# Mutating an antibody Fv against a HicB family protein

The target is a HicB family protein from Pseudomonadota, possibly a single domain of it: MSYLKYKGYLGTIEPDLETGELFGKLAFIRDLVTYAAETLKALEIAFQQSVDGYLEACAEVNKQPDQPFKGTFNVRISPELHRKAVLAASGHSLNAFVSDAIQEKLMRLGV

The starting binder is an antibody Fv: VH: EVQLQQSGAELVKPGASVKLSCTASGFTITKTPLHWVKQRPEQGLEWIGRIRPADGSIKYDPKFQGKATITADTSSNTAYLQLSSLTSEDTAVYYCARGFFAAYWGQGTTLTVSS VL: DIVLTQSQKFMSTSVGDRVSVTCKASQNIQNFVAWYQQKPGQSPKALIYSASNRLSGVPDRFTGSGSGTDFTLTISNVQSEDLAEYFCQQAYDVPFTFGGGTKLEIK

The two are predicted to dock like this:
């Protein structure tokens, strides 16, 4: 999965096989912001312009822009894994334990 | 069924002009860009340009500026490629295609420029 | 203009073999490469878009890979009907450009 990146936002790249044109949207936020172009190079420009336009529109109405990846998310794990994680964290925060575990997993995957 | 039907082979003299056609069936040309591609055996495939009939927007490879004129007639669902001031370098097969990820190509039109 | 180079103009192989057709771009084009097959006397036929996505109806023995500047079309279990010329094409920027082609001969 390749994403366009600009000012902390990610944008999708979605070819339309019927027309041969490209479109995309800002990913991992609730507000819908879209952009389109005929080439990937032009889509990169359209994406950056859509981020700038989104931020300007939010500022005009005193709305806090949605941000991707706020660092807070919900997970569902087995009660046994939950118990083991709490016990293994032993005197440290569960948040820190989970953060370390995610980092280790990502390092193992070469990320 | 999507089809692009191109006009028949042309034999023309140097210095003349020719107008090639590409008629779409199974879709409306206002819905998608149509592209023209030149093929010569030793030089391979060259993109000439494309037209978006919905807004009339046209783009050309700079190498074909002044040589090629792309137009469309939405009432007949047909795109055209006009080539001017023909030389032997214009001898080729010319294709139309729907979109540059094109699953649909016309059958090609052979143009021969000969004295 | 973005130049696409297919360094092998001719390749010869046998039914059942695996062959790879390469394409090198003169600049980073991310994954915006398409692959075409052209059989003798026919129009080009698209096989792959965005470097690795097969179009509908294309056999899964055709696979595309690569990103950046280096791209490969791999044909596994080559069949006699795969006799064709293969072209890469970039869709990163206009003018759209094609590789010079690789003719695959099957013996």
């Amino acid at each position: 999965m390749s994403y366009l990146k600009y000012k902390g936002y990610l944008g999708t790249i979605e070819p339309d096989l019927e027309t041969g044109e490209l479109f995309g949207k800002l990913a991992f936020i609730r507000d819908l912001v879209t952009y389109a172009a005929e080439t990937l190079k032009a889509l990169e420009i359209a994406f950056q312009q859509s981020v700038d336009g989104y931020l300007e529109a939010c500022a005009e109405v005193n709305k806090q822009p949605d941000q991707p990846f706020k660092g807070t998310f919900n997970v569902r794990i087995s009660p046994e894994l939950h118990r083991k994680a709490v016990l293994a964290a032993s005197g440290h925060s569960l948040n820190a334990f989970v953060s370390d575990a995610i980092q280790e997993k990502l390092m193992r995957l070469g990320v | 069924e999507v089809q692009l039907q191109q006009s028949g082979a042309e034999l023309v003299k140097p210095g003349a002009s020719v107008k090639l056609s590409c008629t779409a069936s199974g879709f409306t040309i206002t819905k998608t860009p149509l592209h023209w591609v030149k093929q010569r055996p030793e030089q391979g495939l060259e993109w000439i340009g494309r037209i978006r009939p919905a807004d009339g927007s046209i783009k050309y490879d700079p190498k074909f500026q002044g040589k090629a004129t792309i137009t469309a007639d939405t009432s007949s669902n047909t795109a055209y490629l006009q080539l001017s001031s023909l030389t032997s370098e214009d001898t080729a097969v010319y294709y139309c295609a729907r979109g540059f990820f094109a699953a649909y190509w016309g059958q090609g039109t052979t143009l021969t420029v000969s004295s | 203009d973005i130049v696409l180079t297919q360094s092998q103009k001719f390749m010869s192989t046998s039914v059942g073999d695996r062959v790879s057709v390469t394409c090198k771009a003169s600049q980073n084009i991310q994954n915006f490469v398409a692959w075409y097959q052209q059989k003798p006397g026919q129009s080009p036929k698209a096989l792959i878009y965005s470097a690795s996505n097969r179009l509908s109806g294309v056999p899964d023995r055709f696979t595309g890979s690569g990103s950046g500047t280096d791209f490969t079309l791999t044909i596994s279990n080559v069949q006699s009907e795969d006799l064709a010329e293969y072209f890469c094409q970039q869709a990163y920027d206009v003018p759209f450009t094609f590789g010079g082609g690789t003719k695959l001969e099957i013996k």

The site spans the target's P15 to L22, where a loop joins two strands, and a second patch running from the E38 and T39 loop into a helix bearing L40, K41 and E44. At the start, the heavy chain meets the first stretch and sets two arginines against E38, while the light chain covers L40 and K41 and reaches L17 and L22.

Binder residues are marked heavy or light and numbered sequentially along each chain; unmarked residues are the target's. Each step mutates the running best, initially the starting Fv, and is compared with it. All structures and binding effects here are computed estimates that only experiments could confirm.

## Step 1

How does the Fv respond to two tyrosines, heavy K31->Y/F100->Y?

It ranks far lower, and no reliable pose emerges. Before the change, heavy K31 in CDR-H1 grazes T19, and heavy F100 in CDR-H3 lies against G20. Glycine lets a partner come close to the backbone, so an added hydroxyl may find little room, but the new ring at heavy 31 could equally be responsible. Both mutations are dropped.

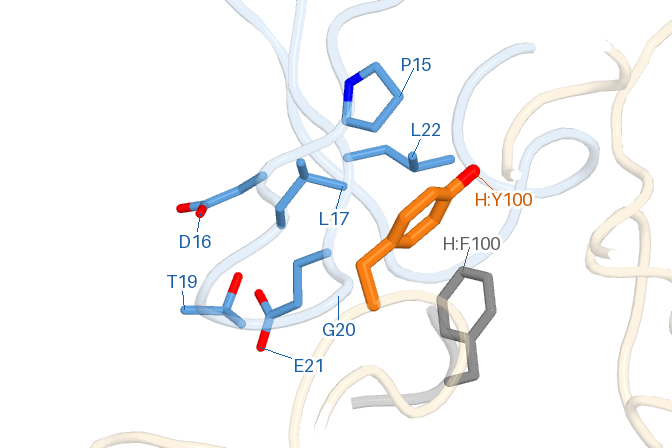
Heavy F100->Y is laid onto the earlier pose near target P15 to L22, with the old side chain gray, the new one orange and the target's residues blue. In every panel, a dashed line is a polar contact in that particular model; the text counts only contacts that most of the models share.

## Step 2

What does methionine do in CDR-H3, in heavy F100->M?

This variant scores above the start and becomes the running best. The phenylalanine rests against G20, whereas methionine only brushes it, so added contact does not explain the gain. A flexible, unbranched side chain may fit beside the target's backbone more easily than a rigid ring.

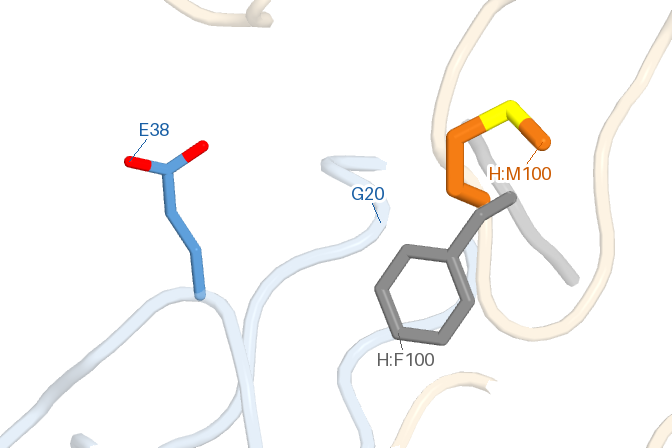
Heavy F100->M is shown with target G20 and E38.

## Step 3

What follows from heavy T32->S/R50->M, in CDR-H1 and CDR-H2?

The pair falls far below the running best, with no dependable placement on the target. Heavy T32 sits against T19, and serine lacks its methyl group. Heavy R50 forms a salt bridge with E38, which neutral methionine cannot make. The lost charge is a plausible cause, though the two effects are not separated. Neither mutation is kept.

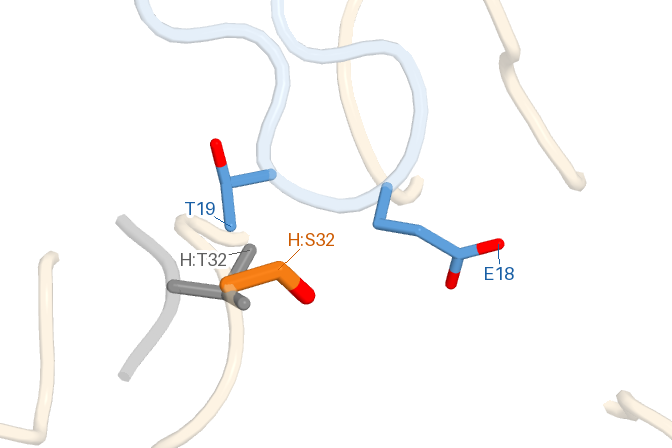
Heavy T32->S is shown with target E18 and T19.

## Step 4

How do two larger side chains fare, in heavy T32->N/light A91->L?

The design ranks lower and is set aside. It also adopts a different pose: heavy N32 leaves T19 to touch G53 and hydrogen-bond to its backbone. Light A91 in CDR-L3 just reaches T39 and L40, but its leucine replacement has no lasting contact. Either side chain may fit the original arrangement poorly.

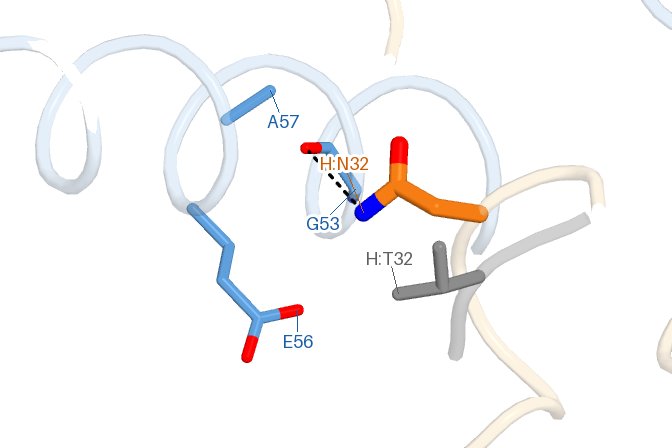
Heavy T32->N is shown with target G53, E56 and A57, the old binder laid onto the new pose.

## Step 5

Where does light S50->D/Y92->P place the design?

It lands far below the running best, without a credible pose, and is discarded. Light Y92 in CDR-L3 lies along L40 and K41 and hydrogen-bonds to them backbone to backbone. Proline removes the aromatic ring and the backbone NH, and it constrains the loop. Light S50 in CDR-L2 has no regular contact, though aspartate there brings negative charge toward an acidic site. Either could contribute.

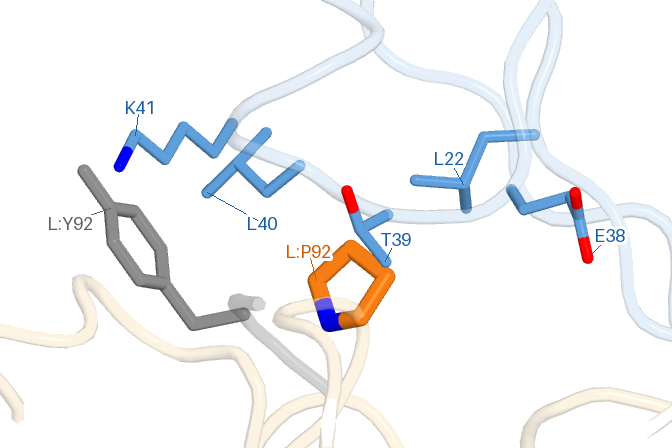
Light Y92->P is laid onto the earlier pose near target L22 and E38 to K41.

## Step 6

What is the effect of heavy R98->L, at the base of CDR-H3?

The variant ranks far lower, and its position on the target becomes uncertain. Heavy R98 lies against E18 and donates a hydrogen bond to its backbone. Leucine is shorter, uncharged and has no side-chain donor. Because this mutation comes alone, it shows that the position matters, probably as a polar anchor for the target's loop. Arginine stays.

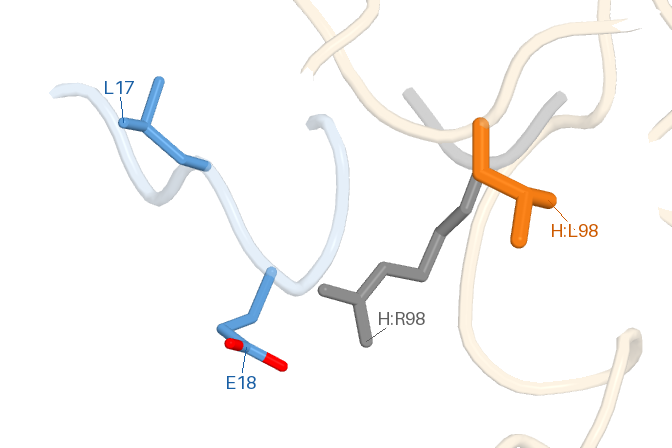
Heavy R98->L is shown with target L17 and E18.

## Step 7

How does heavy R50->Q/light F96->W compare?

It scores far below the running best, and no convincing complex forms in the model. Glutamine can hydrogen-bond but cannot replace the salt bridge from heavy R50 to E38. Light F96 in CDR-L3 rests on T39, where tryptophan may be too bulky. As in step 3, a neutral heavy 50 accompanies a large drop, though again with a second mutation present. The pair is dropped.

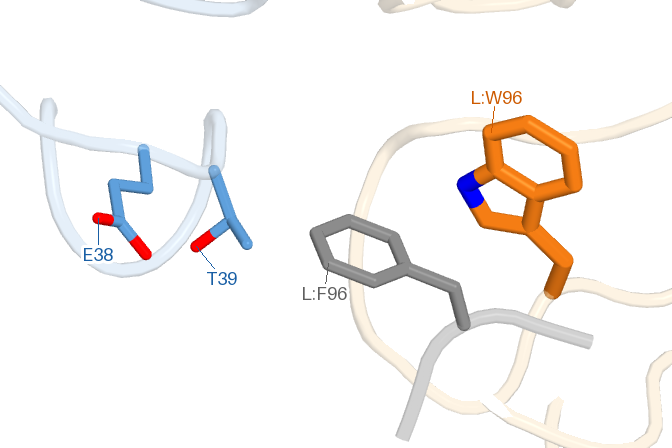
Light F96->W is shown with target E38 and T39.

## Step 8

What comes of heavy T32->V/light F32->M, in the first CDR of each chain?

The combination ranks higher and becomes the running best. Valine keeps threonine's branched shape and its contact with T19, exchanging a hydroxyl for a methyl. Light M32 still meets L22 and L40 but gives up the ring's contact with I13. Elsewhere, heavy P33 gains contact with T19 and heavy K59 with E38, while heavy F101 loses L17. Both new side chains suit close nonpolar contact, but neither can be credited alone.

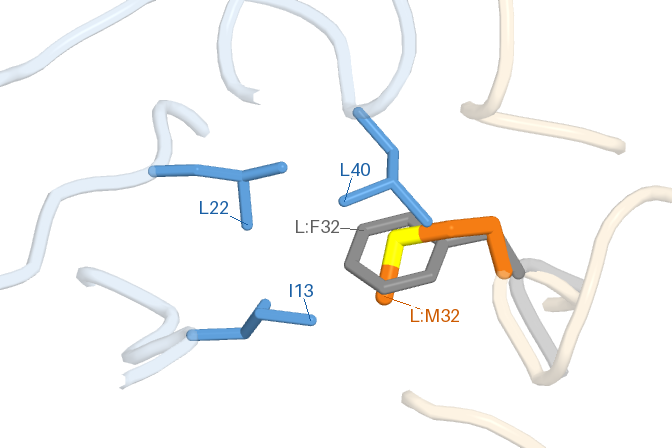
Light F32->M is shown with target I13, L22 and L40.

## Step 9

What happens with heavy R98->H/light M32->F, which includes a reversion?

The design scores below the running best, so heavy R98 and light M32 remain. Histidine keeps the hydrogen bond to the E18 backbone but loses arginine's broader contact with that residue. Light F32 regains I13, heavy F101 regains L17, and heavy K59 leaves E38. The shorter, mostly neutral histidine may be a weaker partner for E18, although the restored ring could share the blame.

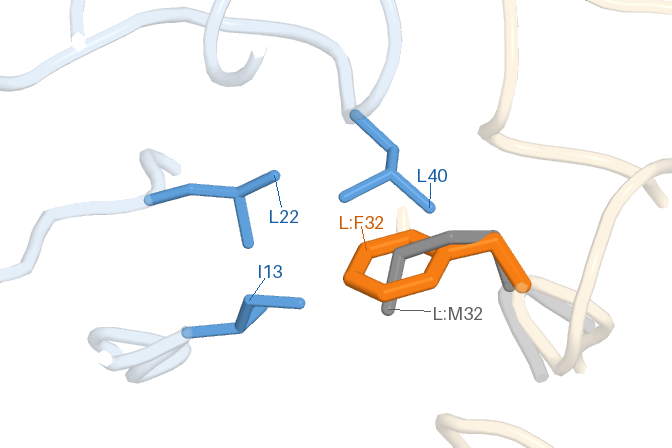
Light M32->F is shown with target I13, L22 and L40.

## Step 10

How does removing a CDR-L1 side chain, in light Q30->G, affect the ranking?

The variant ranks about level with the running best and is not adopted. Light Q30 touches L40 and hydrogen-bonds to E44, and glycine does neither. Heavy F101 picks up L17, while heavy P33 loses T19 and heavy K59 loses E38. The glutamine's contacts appear dispensable, perhaps because water can satisfy E44 about as well.

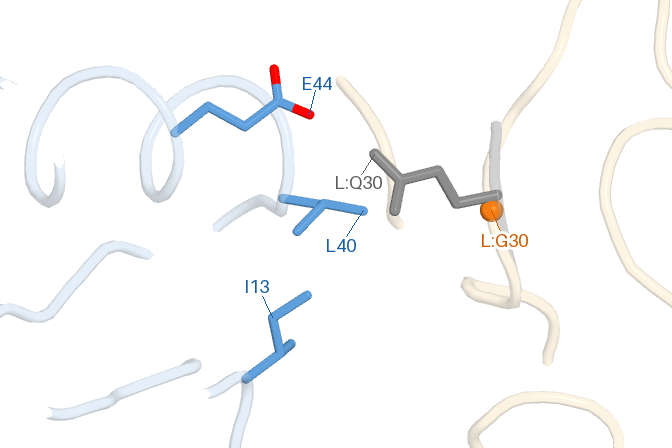
Light Q30->G is shown with target I13, L40 and E44.

## Step 11

What does heavy P33->A/A102->S do?

It scores about the same, leaving the running best unchanged. Heavy P33 in CDR-H1 contacts T19 and E21, whereas alanine only skims E21. In CDR-H3, serine keeps alanine's faint touch on L17 and adds one on G20. Heavy K59 loses E38. The proline's contacts seem to contribute little, unless the serine offsets their loss.

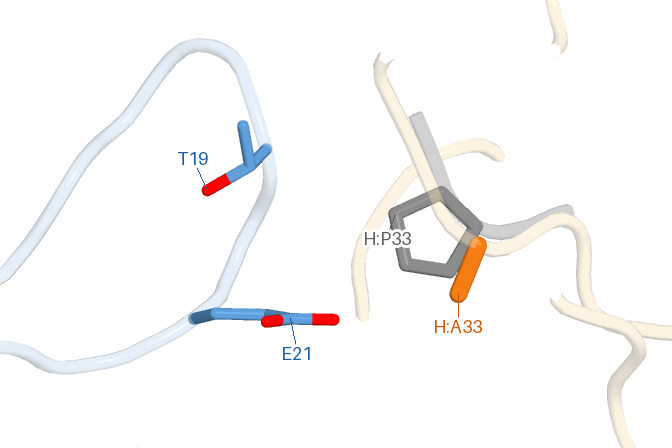
Heavy P33->A is shown with target T19 and E21.

## Step 12

Where does the one-carbon trim light I29->V rank?

It ties, roughly, with the running best and is not carried forward. Neither side chain at this CDR-L1 position keeps contact with the target, and heavy F101 gains L17 without evident benefit. Valine probably supports the loop much as isoleucine does.

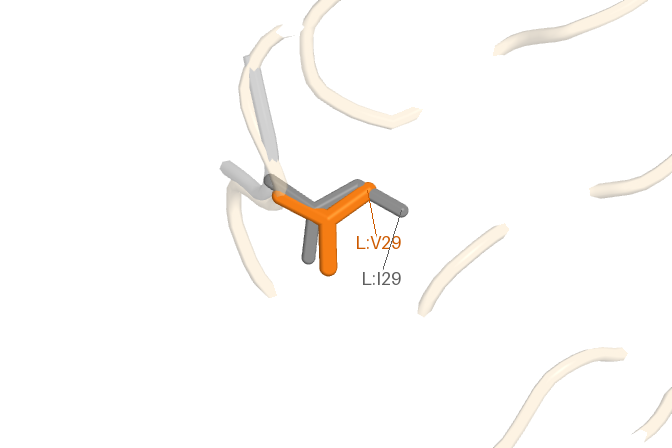
Light I29->V is shown with no target residue close enough to be drawn.

## Step 13

How does the design take heavy R52->Y/light F96->L?

It ranks far lower and is rejected. Heavy R52 in CDR-H2 forms salt bridges with both E21 and E38, while tyrosine offers just a hydrogen bond to E21. Light L96 hardly reaches T39, which the phenylalanine covers. Heavy P33 also loses E21, and heavy K59 loses E38. Leaving two neighbouring carboxylates with less positive charge is likely costly, though the smaller light 96 may matter too.

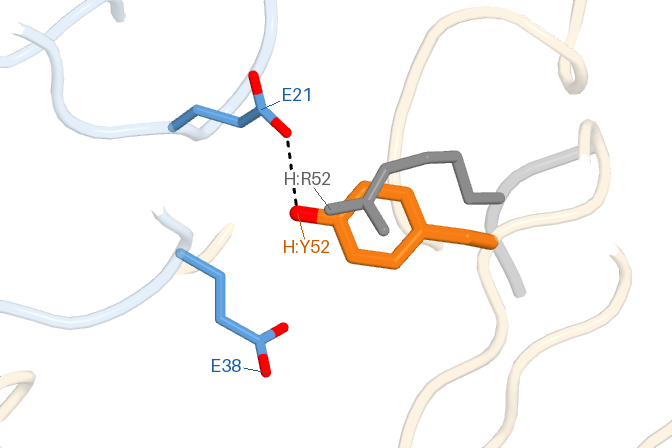
Heavy R52->Y is shown with target E21 and E38.

## Step 14

What results from two CDR-H1 mutations, heavy I29->V/P33->A?

The pair scores above the running best and replaces it. Heavy 29 has no sustained target contact before or after, and heavy A33 again trades proline's contacts with T19 and E21 for a faint touch on E21. The gains lie in CDR-H3, where heavy M100 and F101 form backbone-to-backbone hydrogen bonds with G20. Meanwhile heavy K59 loses close side-chain contact with E38, light M32 loses L22, and light Y92 loses a backbone hydrogen bond to T39.

The smaller residues may let CDR-H3 settle against the target. Heavy A33 brings no gain alongside serine in step 11, so heavy V29 or this particular pairing may matter, but neither mutation is tested alone.

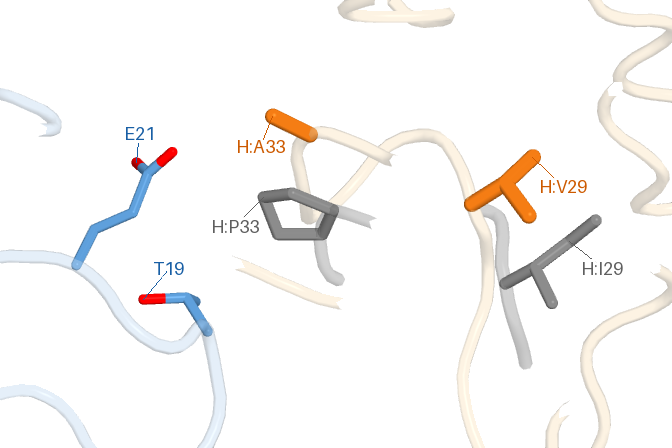
Heavy I29->V/P33->A is shown with target T19 and E21.

## Step 15

How does heavy V32->A/light Y92->K fare?

It scores far below the running best and is dropped. Alanine scarcely reaches T19. Light K92 still makes backbone hydrogen bonds, to L40 and K41, and still touches L40, but it loses tyrosine's close fit against K41 and puts a positive charge near that lysine. Heavy M100 loses its bond to G20 and heavy F101 its contact with E21, although light M32 regains L22. Either side-chain loss could explain the drop, and the light 92 backbone bonds do not prevent it.

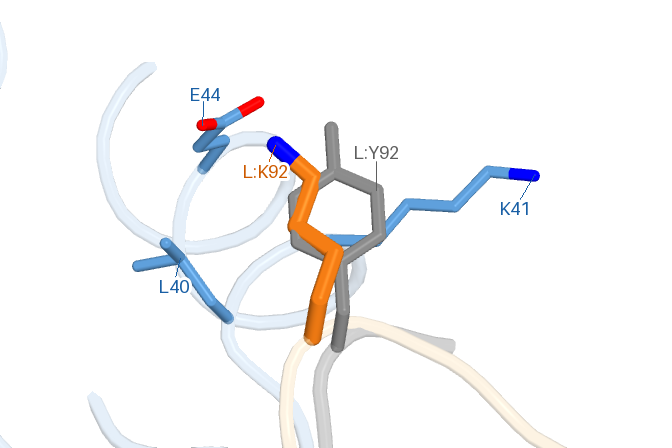
Light Y92->K is shown with target L40, K41 and E44.

## What this target wants from a binder

The best design overall comes from step 14 and carries heavy I29->V/T32->V/P33->A/F100->M and light F32->M. It ranks far higher than the start, and its predicted interface is moderately confident.

Its sequence is: VH: EVQLQQSGAELVKPGASVKLSCTASGFTVTKVALHWVKQRPEQGLEWIGRIRPADGSIKYDPKFQGKATITADTSSNTAYLQLSSLTSEDTAVYYCARGMFAAYWGQGTTLTVSS VL: DIVLTQSQKFMSTSVGDRVSVTCKASQNIQNMVAWYQQKPGQSPKALIYSASNRLSGVPDRFTGSGSGTDFTLTISNVQSEDLAEYFCQQAYDVPFTFGGGTKLEIK

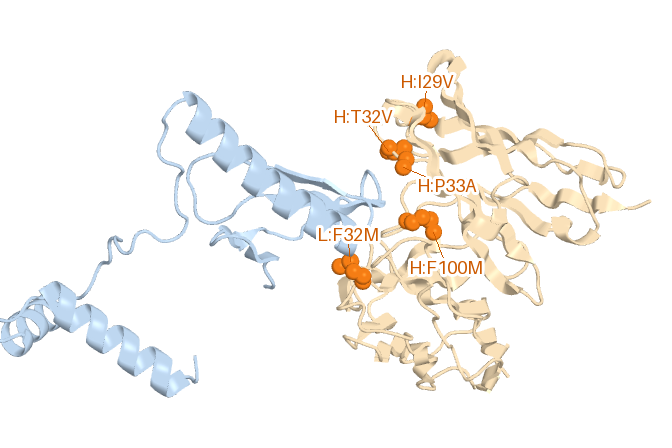
The final complex is shown with the target pale blue, the binder pale orange and the side chains that differ from the start as orange spheres.

The predictions favor positive charge facing the target's glutamates: heavy R98 at E18, heavy R52 between E21 and E38, and heavy R50 at E38, where heavy K59 also forms a salt bridge in the final model. Every variant replacing one of these arginines ranks lower, though only heavy R98->L isolates the effect.

Around T19 and G20, they favor a compact, branched side chain such as valine at heavy 32 and methionine over phenylalanine at heavy 100. The CDR-H3 backbone bonds to G20, and the heavy F101 ring spreads over P15 and G20 to L22. Heavy V29 and A33 are favored as a pair.

On the light chain, the favored design sets M32 against L40, F96 against E38 and T39, and Y49 against P15 and L17. Light A91 and Y92 pair with the backbone of L40 and K41, with the tyrosine ring covering both and light D93 balancing the lysine's charge. The side chain at light 30 appears optional.

The predictions argue against neutralizing the arginines and, on the weaker evidence of paired mutations, against shrinking heavy 32 or making it asparagine, enlarging light 91, resizing light 96, or putting proline or lysine at light 92.